Student: The target is a DUF4160 domain-containing protein from Vibrio: MIAVQRDYTLQDAKHFHAHIEVKVCGTIEVDISETDDHFTADLDHVEFKQMGDKTKVIVITEEDHKKWQLILDRRDAAQLHNDVDNAVEEFEILMNDLS

The starting design is an 81-residue minibinder: QEFEIFFEERGIKILRERVEEYENYITLFFELELTDEEEEELERLLDEEAENYEVAFWSIYPYEDEGGRKVYRLRIVLRKQ

Predicted structure:
Amino acid sequence: MIAVQRDYTLQDAKHFHAHIEVKVCGTIEVDISETDDHFTADLDHVEFKQMGDKTKVIVITEEDHKKWQLILDRRDAAQLHNDVDNAVEEFEILMNDLS
Amino acid sequence: QEFEIFFEERGIKILRERVEEYENYITLFFELELTDEEEEELERLLDEEAENYEVAFWSIYPYEDEGGRKVYRLRIVLRKQ
Repeated sequence: MIAVQRDYTLQDAKHFHAHIEVKVCGTIEVDISETDDHFTADLDHVEFKQMGDKTKVIVITEEDHKKWQLILDRRDAAQLHNDVDNAVEEFEILMNDLS
Repeated sequence: QEFEIFFEERGIKILRERVEEYENYITLFFELELTDEEEEELERLLDEEAENYEVAFWSIYPYEDEGGRKVYRLRIVLRKQ
């Protein structure tokens, strides 16, 4: 598969579940099951900001310039950040191989 | 409650407001006239509420209404106590 899939709980661990796909083609896809929210953005429009023992993940969707802000615990955010960095690196490697 | 008080204290005009309540969460919708400074202050308030475990996530987007006014549509998802 050309994507990494993760399942996180947003700040409220009992009630909000986010399924996140980090795709090598340079996009992130988020599905929040409780609210039926779904959005997609470019990986270069994802930002991580530490806030105590939590991390704010900011995603700006390209089509409507909508800013989404999700809160993940530090461990989950670090994993997601690593997935995003790896996907960006894999894209760069792929582009170099094609040249 | 806290968001409406925040808006009133700053003279922020609420153009539209809606509350949707579900079994385990509440969604607030606001249509607001905001300056850039007011938008930044609002985001700081949202961060504070997230640290207190009240806000699960939020989204905001700007658009221009029929009169050329810059309007923000804000959606806040709150956990229920």

How does it sit on the target?

Tutor: The structures are computed, so every binding effect here is a prediction, not a measurement. The binder's third strand pairs with a target strand, through backbone hydrogen bonds from Trp58 and Ile60 to target Gln69 and Lys67. Binder Phe57 lies in a largely hydrophobic patch that includes target Ile32, Trp68 and Leu70. On the binder's second helix, Glu43 and Asp47 form salt bridges with target Lys67 and Lys56.

Student: Is the Ala56Arg mutant worse at binding than the starting design?

Tutor: Yes, it is predicted to be worse. Ala56, on the binder's third strand, rests against target Phe16, and the mutant has no reliable placement. A long, charged side chain may fit poorly beside that ring.

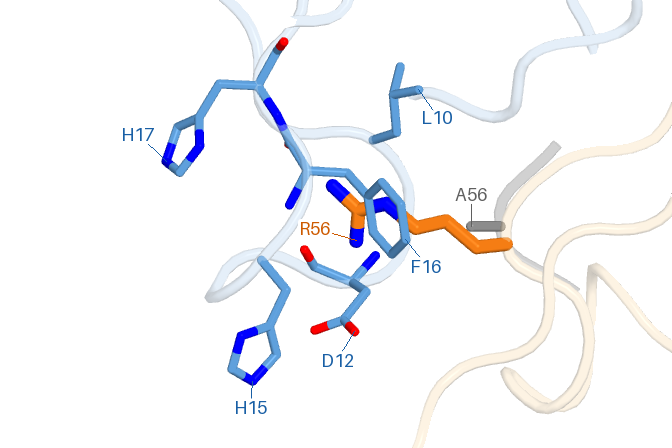
Ala56Arg laid onto the starting pose near target Asp12 and Phe16, with the old side chain gray, the new one orange and target residues blue. These views use one predicted model apiece and draw its polar contacts as dashes; the discussion ignores those that don't recur across predictions.

Student: Should Tyr25Ser + Ala56Arg be considered a gain-of-binding mutant?

Tutor: No, it is predicted to lose binding. Tyr25, on the binder's second strand, touches target Phe16 and Thr35 and hydrogen-bonds to the backbone of Glu34. Shrinking it fails to rescue the arginine, and the pose is again uncertain.

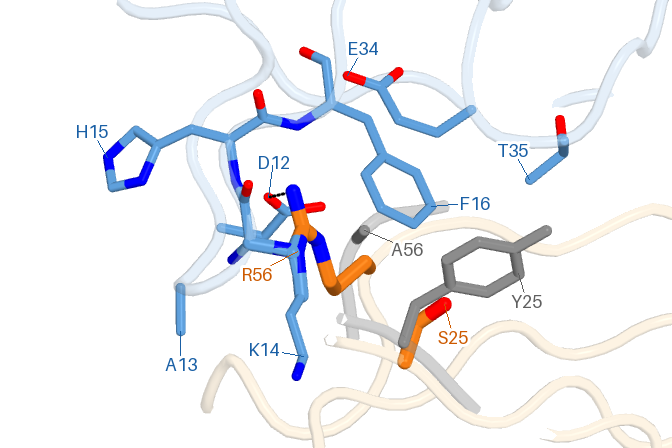
Tyr25Ser + Ala56Arg near target Phe16, Glu34 and Thr35.

Student: True or false: with Asp47Asn + Ala50Met, the binder no longer binds as well.

Tutor: True, it is expected to bind less well. Asparagine removes the charge that pairs with target Lys56, while methionine adds bulk where the helix meets target Gln11 and Ile71. Either could hurt, but there is no dependable pose to inspect.

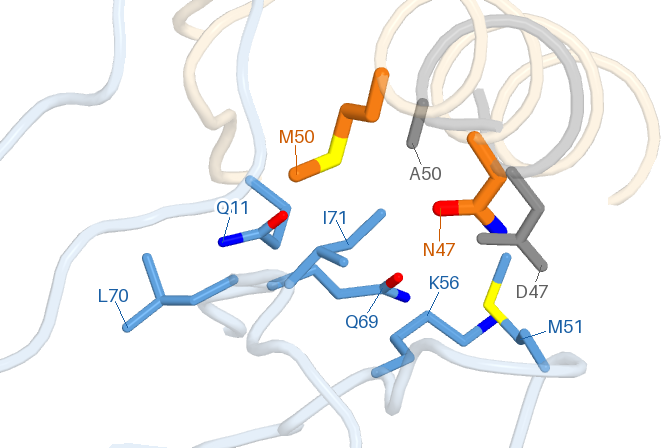
Asp47Asn + Ala50Met near target Gln11, Lys56 and Ile71.

Student: Does Trp58Tyr compromise binding?

Tutor: Yes, predicted binding suffers. Besides pairing backbones, binder Trp58 lies against target Lys67 and Gln69 and makes a further hydrogen bond to Gln69. The smaller ring may cover them less well, though the mutant's placement is unclear.

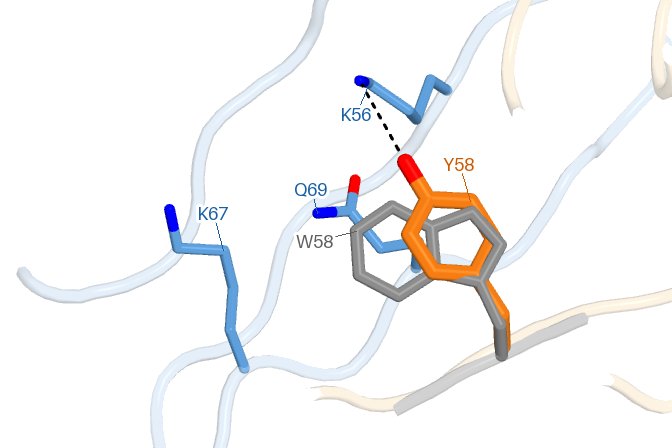
Trp58Tyr beside target Lys56, Lys67 and Gln69.

Student: Does Glu43Arg + Glu51Met still hold onto the target as well as before?

Tutor: No, its modelled hold is weaker, with no settled pose, so the starting design stays. Arginine puts a positive charge where binder Glu43 pairs with target Lys67. Repulsion is plausible, but the other helix edit, beside target Met51, is not tested alone.

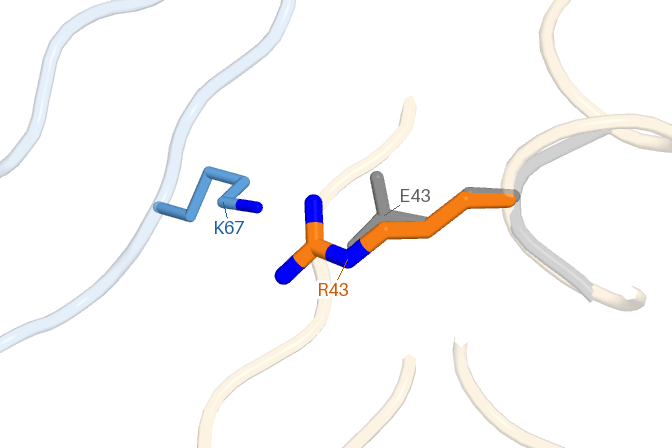
Glu43Arg laid onto the starting pose beside target Lys67.

Student: How does binding shift, if at all, with Glu51Met + Tyr53Gly?

Tutor: It shifts sharply upward in the prediction, making this the best design so far. Binder Glu51 touches only target Met51, whereas methionine also reaches target Lys54 and Ile71. Glycine gives up the loop tyrosine's contact with target Gln11. Better hydrophobic packing and a less crowded loop may both help, and both edits carry forward.

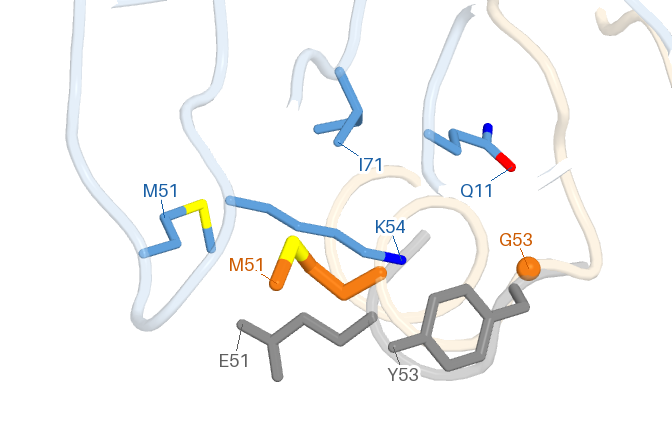
Glu51Met + Tyr53Gly near target Gln11, Met51, Lys54 and Ile71.

Student: Is Arg79Ile worse at binding than that design?

Tutor: No, it is predicted to be better, and it is kept. On the binder's fourth strand, arginine touches target Ala13 and Phe16, while isoleucine meets Asp12, Lys14 and Phe16. Binder Gly53 gains a backbone hydrogen bond with target Ala13, although binder Phe57 and Val77 lose touch with target Phe16. The compact hydrophobic side chain may let this target loop settle more favorably.

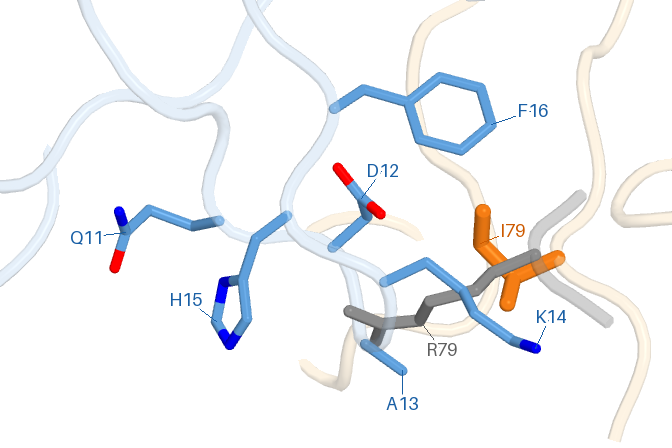
Arg79Ile against target Asp12, Ala13, Lys14 and Phe16.

Student: Does Tyr25Val + Ala56Trp count as a gain in binding?

Tutor: No, the computed loss is large, and no trustworthy pose emerges. Valine removes the ring lying on target Phe16 and Thr35, while tryptophan probably crowds the spot where binder Ala56 meets target Asp12 and Phe16.

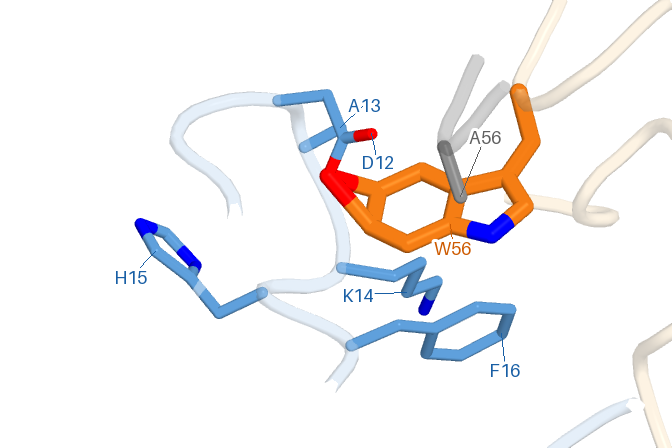
Ala56Trp near target Asp12 and Phe16.

Student: True or false: Ala56His + Pro62His binds less well than the best design so far.

Tutor: True, far less well by prediction. Binder His56 adds a hydrogen bond to target Asp12 and contact with Lys14, but binder Ile79 trades target Phe16 for Ala13. Binder Pro62 only grazes target His65, and its replacement makes no lasting contact. Bulk at position 56 again looks unwelcome, though losing the proline could also matter.

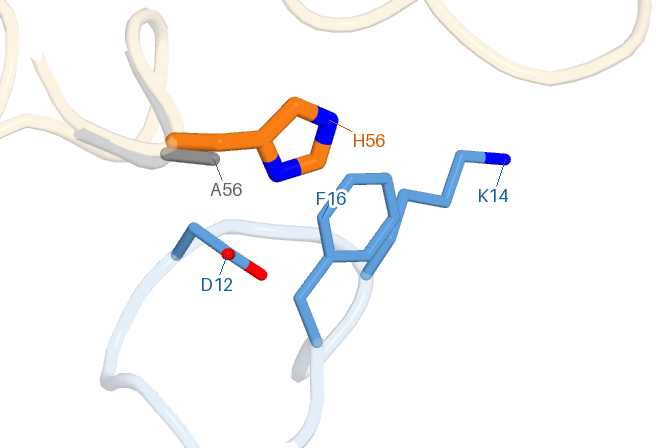
Ala56His beside target Asp12, Lys14 and Phe16.

Student: Does Gly53Leu compromise binding?

Tutor: Yes, severely, according to the prediction. Leucine keeps the backbone bond to target Ala13 and adds packing on Asp12 and Ala13. Elsewhere contacts rearrange, and binder Met51 and Trp58 lose hydrogen bonds to target Lys54 and Gln69, respectively. Glycine may allow a loop shape that a large side chain strains.

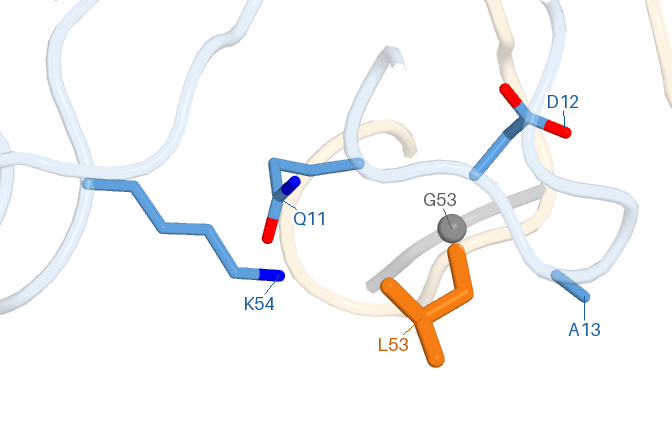
Gly53Leu near target Asp12, Ala13 and Lys54.

Student: Does Asp47Thr + Ile60Ser hold on as well as the best design so far?

Tutor: Yes, and it is predicted to hold even better, so both edits are kept. Binder Thr47 replaces the salt bridge to target Lys56 with a hydrogen bond and touches target Met51. Binder Ser60 keeps the backbone bond to target Lys67 without isoleucine's packing. Nearby, binder Glu43 gains a hydrogen bond to target Gln69 as binder Trp58 loses one and shifts from target Lys67 to Lys56. Smaller side chains may ease this repacking, but neither edit can take the credit alone.

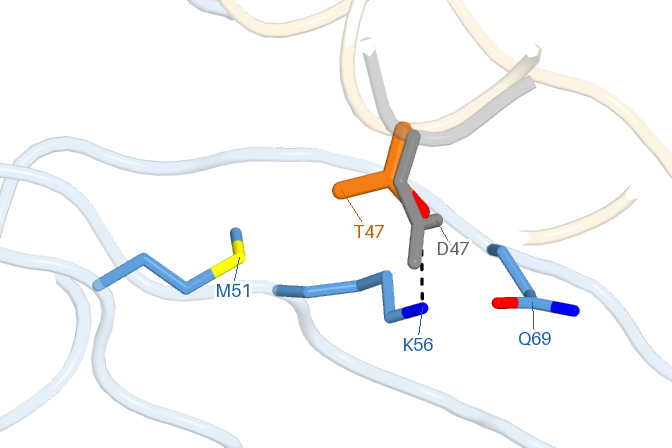
Asp47Thr beside target Met51, Lys56 and Gln69.

Student: Which way does binding move with Glu37Arg + Tyr61Ile?

Tutor: Predicted binding hardly moves, so neither edit is adopted. Binder position 37, on the second helix, has no stable target contact with either residue. On the third strand, isoleucine exchanges tyrosine's contacts with target Asp64 and His65 for Lys66, apparently an even trade.

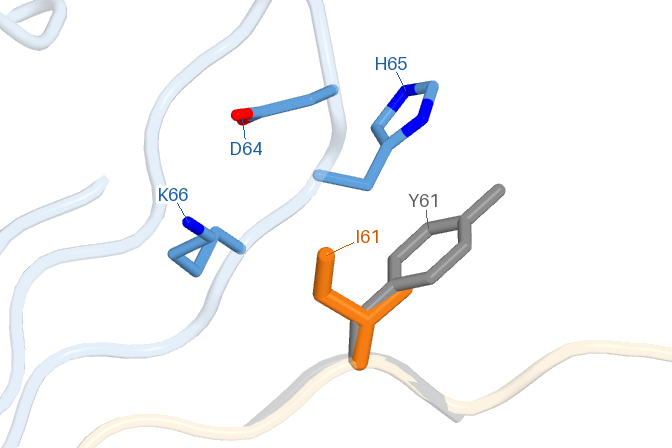
Tyr61Ile near target Asp64, His65 and Lys66.

Student: Is Phe57Leu + Tyr61Ile worse at binding?

Tutor: No, it is predicted to be about equivalent, and the design stays unchanged. Leucine keeps target Trp68 and Leu70 but loses Ile32, Thr35 and Asp37, while isoleucine again meets target Lys66. A smaller hydrophobic residue seems sufficient in this patch.

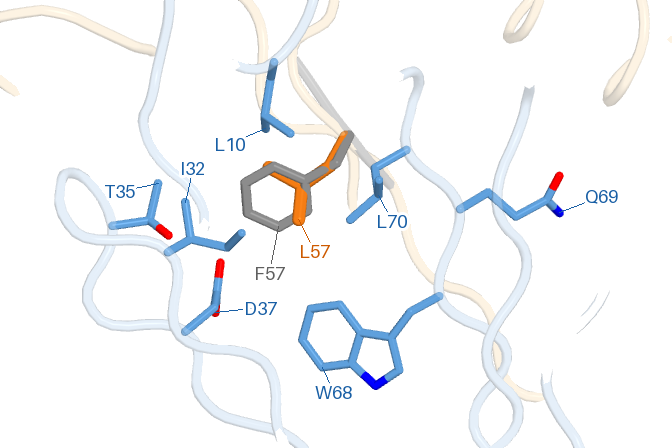
Phe57Leu near target Ile32, Trp68 and Leu70.

Student: Should Met51Leu + Phe57Tyr be considered a gain?

Tutor: No, the computed effect is about neutral, and the pair is set aside. Leucine still touches target Met51 and Lys54, without the backbone hydrogen bond. Tyrosine keeps the hydrophobic patch and adds hydrogen bonds to target Thr35 and Asp37. These may only repay the cost of taking its hydroxyl out of water, or the edits may offset each other.

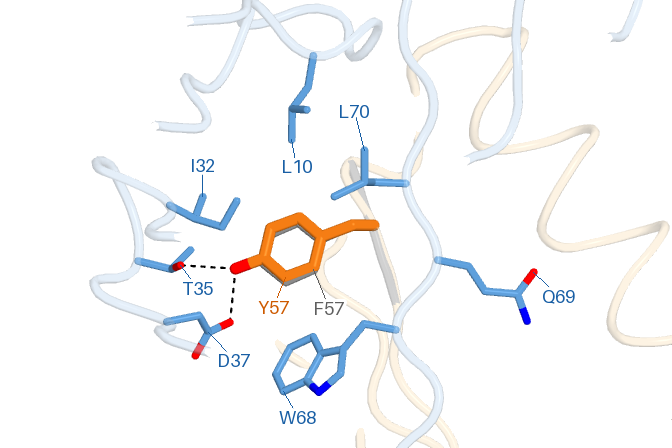
Phe57Tyr near target Thr35, Asp37 and Trp68.

Student: True or false: with Arg16Glu + Phe57Leu, the binder no longer binds as well.

Tutor: False; it is expected to bind about as well, and neither edit is kept. Position 16, on the binder's first strand, makes no persistent contact with either charge. Leucine here touches target Ile32, Trp68 and Leu70, preserving phenylalanine's hydrophobic partners.

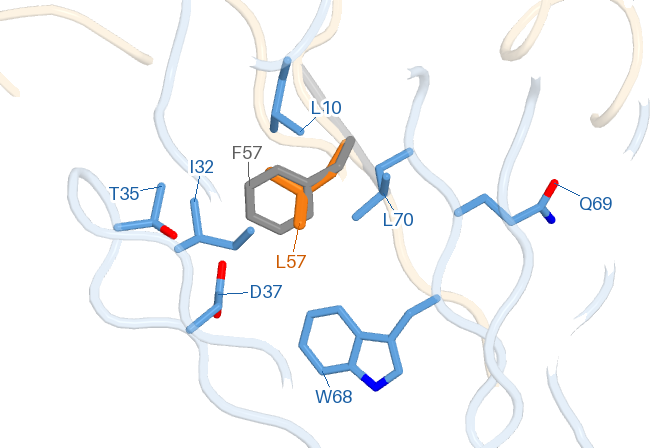
Phe57Leu beside target Ile32, Trp68 and Leu70.

Student: Does Asn24Tyr + Gly53Phe compromise binding?

Tutor: Yes, the predicted loss is large. Binder loop position 24 merely brushes the target, at Lys14 before and His15 after. Phenylalanine touches target Gln11 but loses the backbone bond to Ala13, and binder Ala56 and Ile79 both lose target Asp12. Given Gly53Leu, bulk at position 53 is the likelier cause.

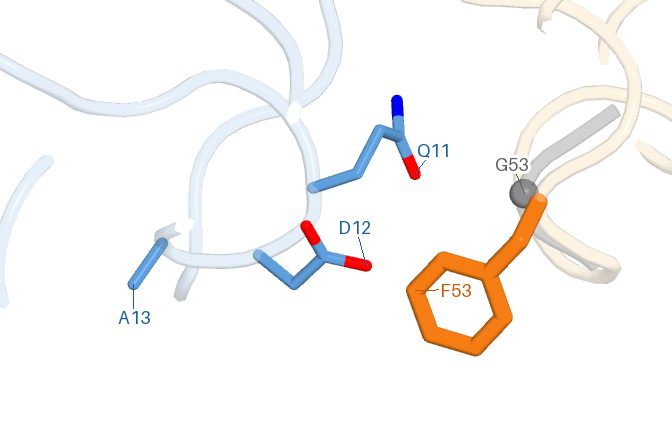
Gly53Phe near target Gln11, Asp12 and Ala13.

Student: Does Glu43Asp + Tyr61Ile still hold on as well?

Tutor: Yes, about as well in the prediction, so it is not taken up. Aspartate switches the salt bridge from target Lys67 to Lys56 and keeps the hydrogen bond to Gln69, while isoleucine again touches target Lys66. Either lysine seems an adequate partner.

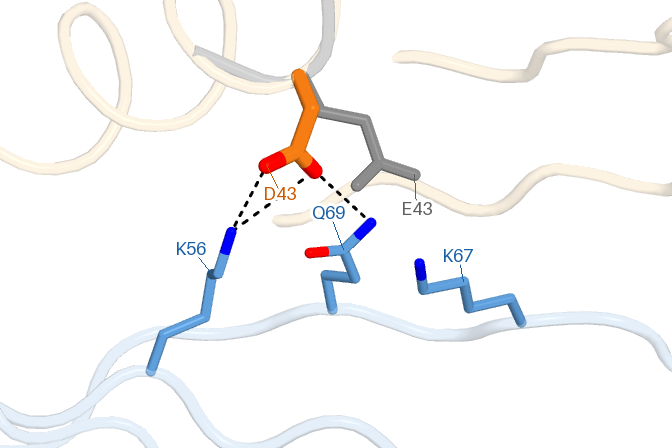
Glu43Asp near target Lys56, Lys67 and Gln69.

Student: Which design is best overall?

Tutor: The one carrying Asp47Thr + Glu51Met + Tyr53Gly + Ile60Ser + Arg79Ile has a confidently modelled interface and is predicted to bind far better than the start: QEFEIFFEERGIKILRERVEEYENYITLFFELELTDEEEEELERLLTEEAMNGEVAFWSSYPYEDEGGRKVYRLRIVLIKQ

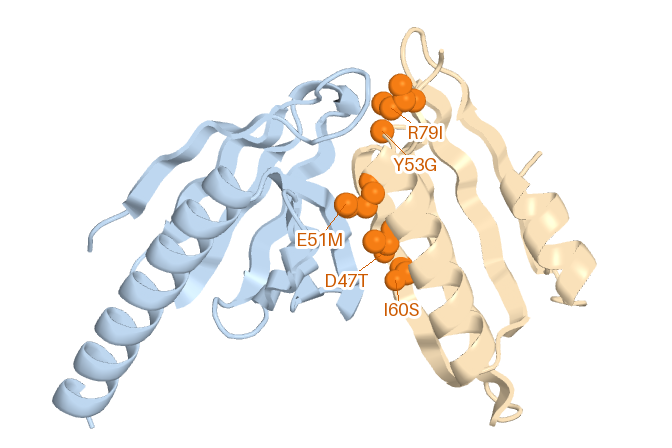
The final complex, with the target pale blue, the binder pale orange and side chains that differ from the start as orange spheres.

Student: What does this target want from a binder?

Tutor: The predictions favor a strand that pairs with target Lys67 and Gln69, with tryptophan at binder position 58 and a hydrophobic residue at 57, where phenylalanine, leucine and tyrosine all appear acceptable. On the helix, they favor an acid at 43 near the target's lysines and methionine or leucine at 51. Threonine at 47 is favored together with serine at 60, while 61 tolerates tyrosine or isoleucine.

Facing the target loop from Asp12 to Phe16, they favor binder Gly53, Ala56 and Ile79, with Tyr25 retained. Above all, they argue against bulk at 53 or 56, even when the larger side chain makes new contacts.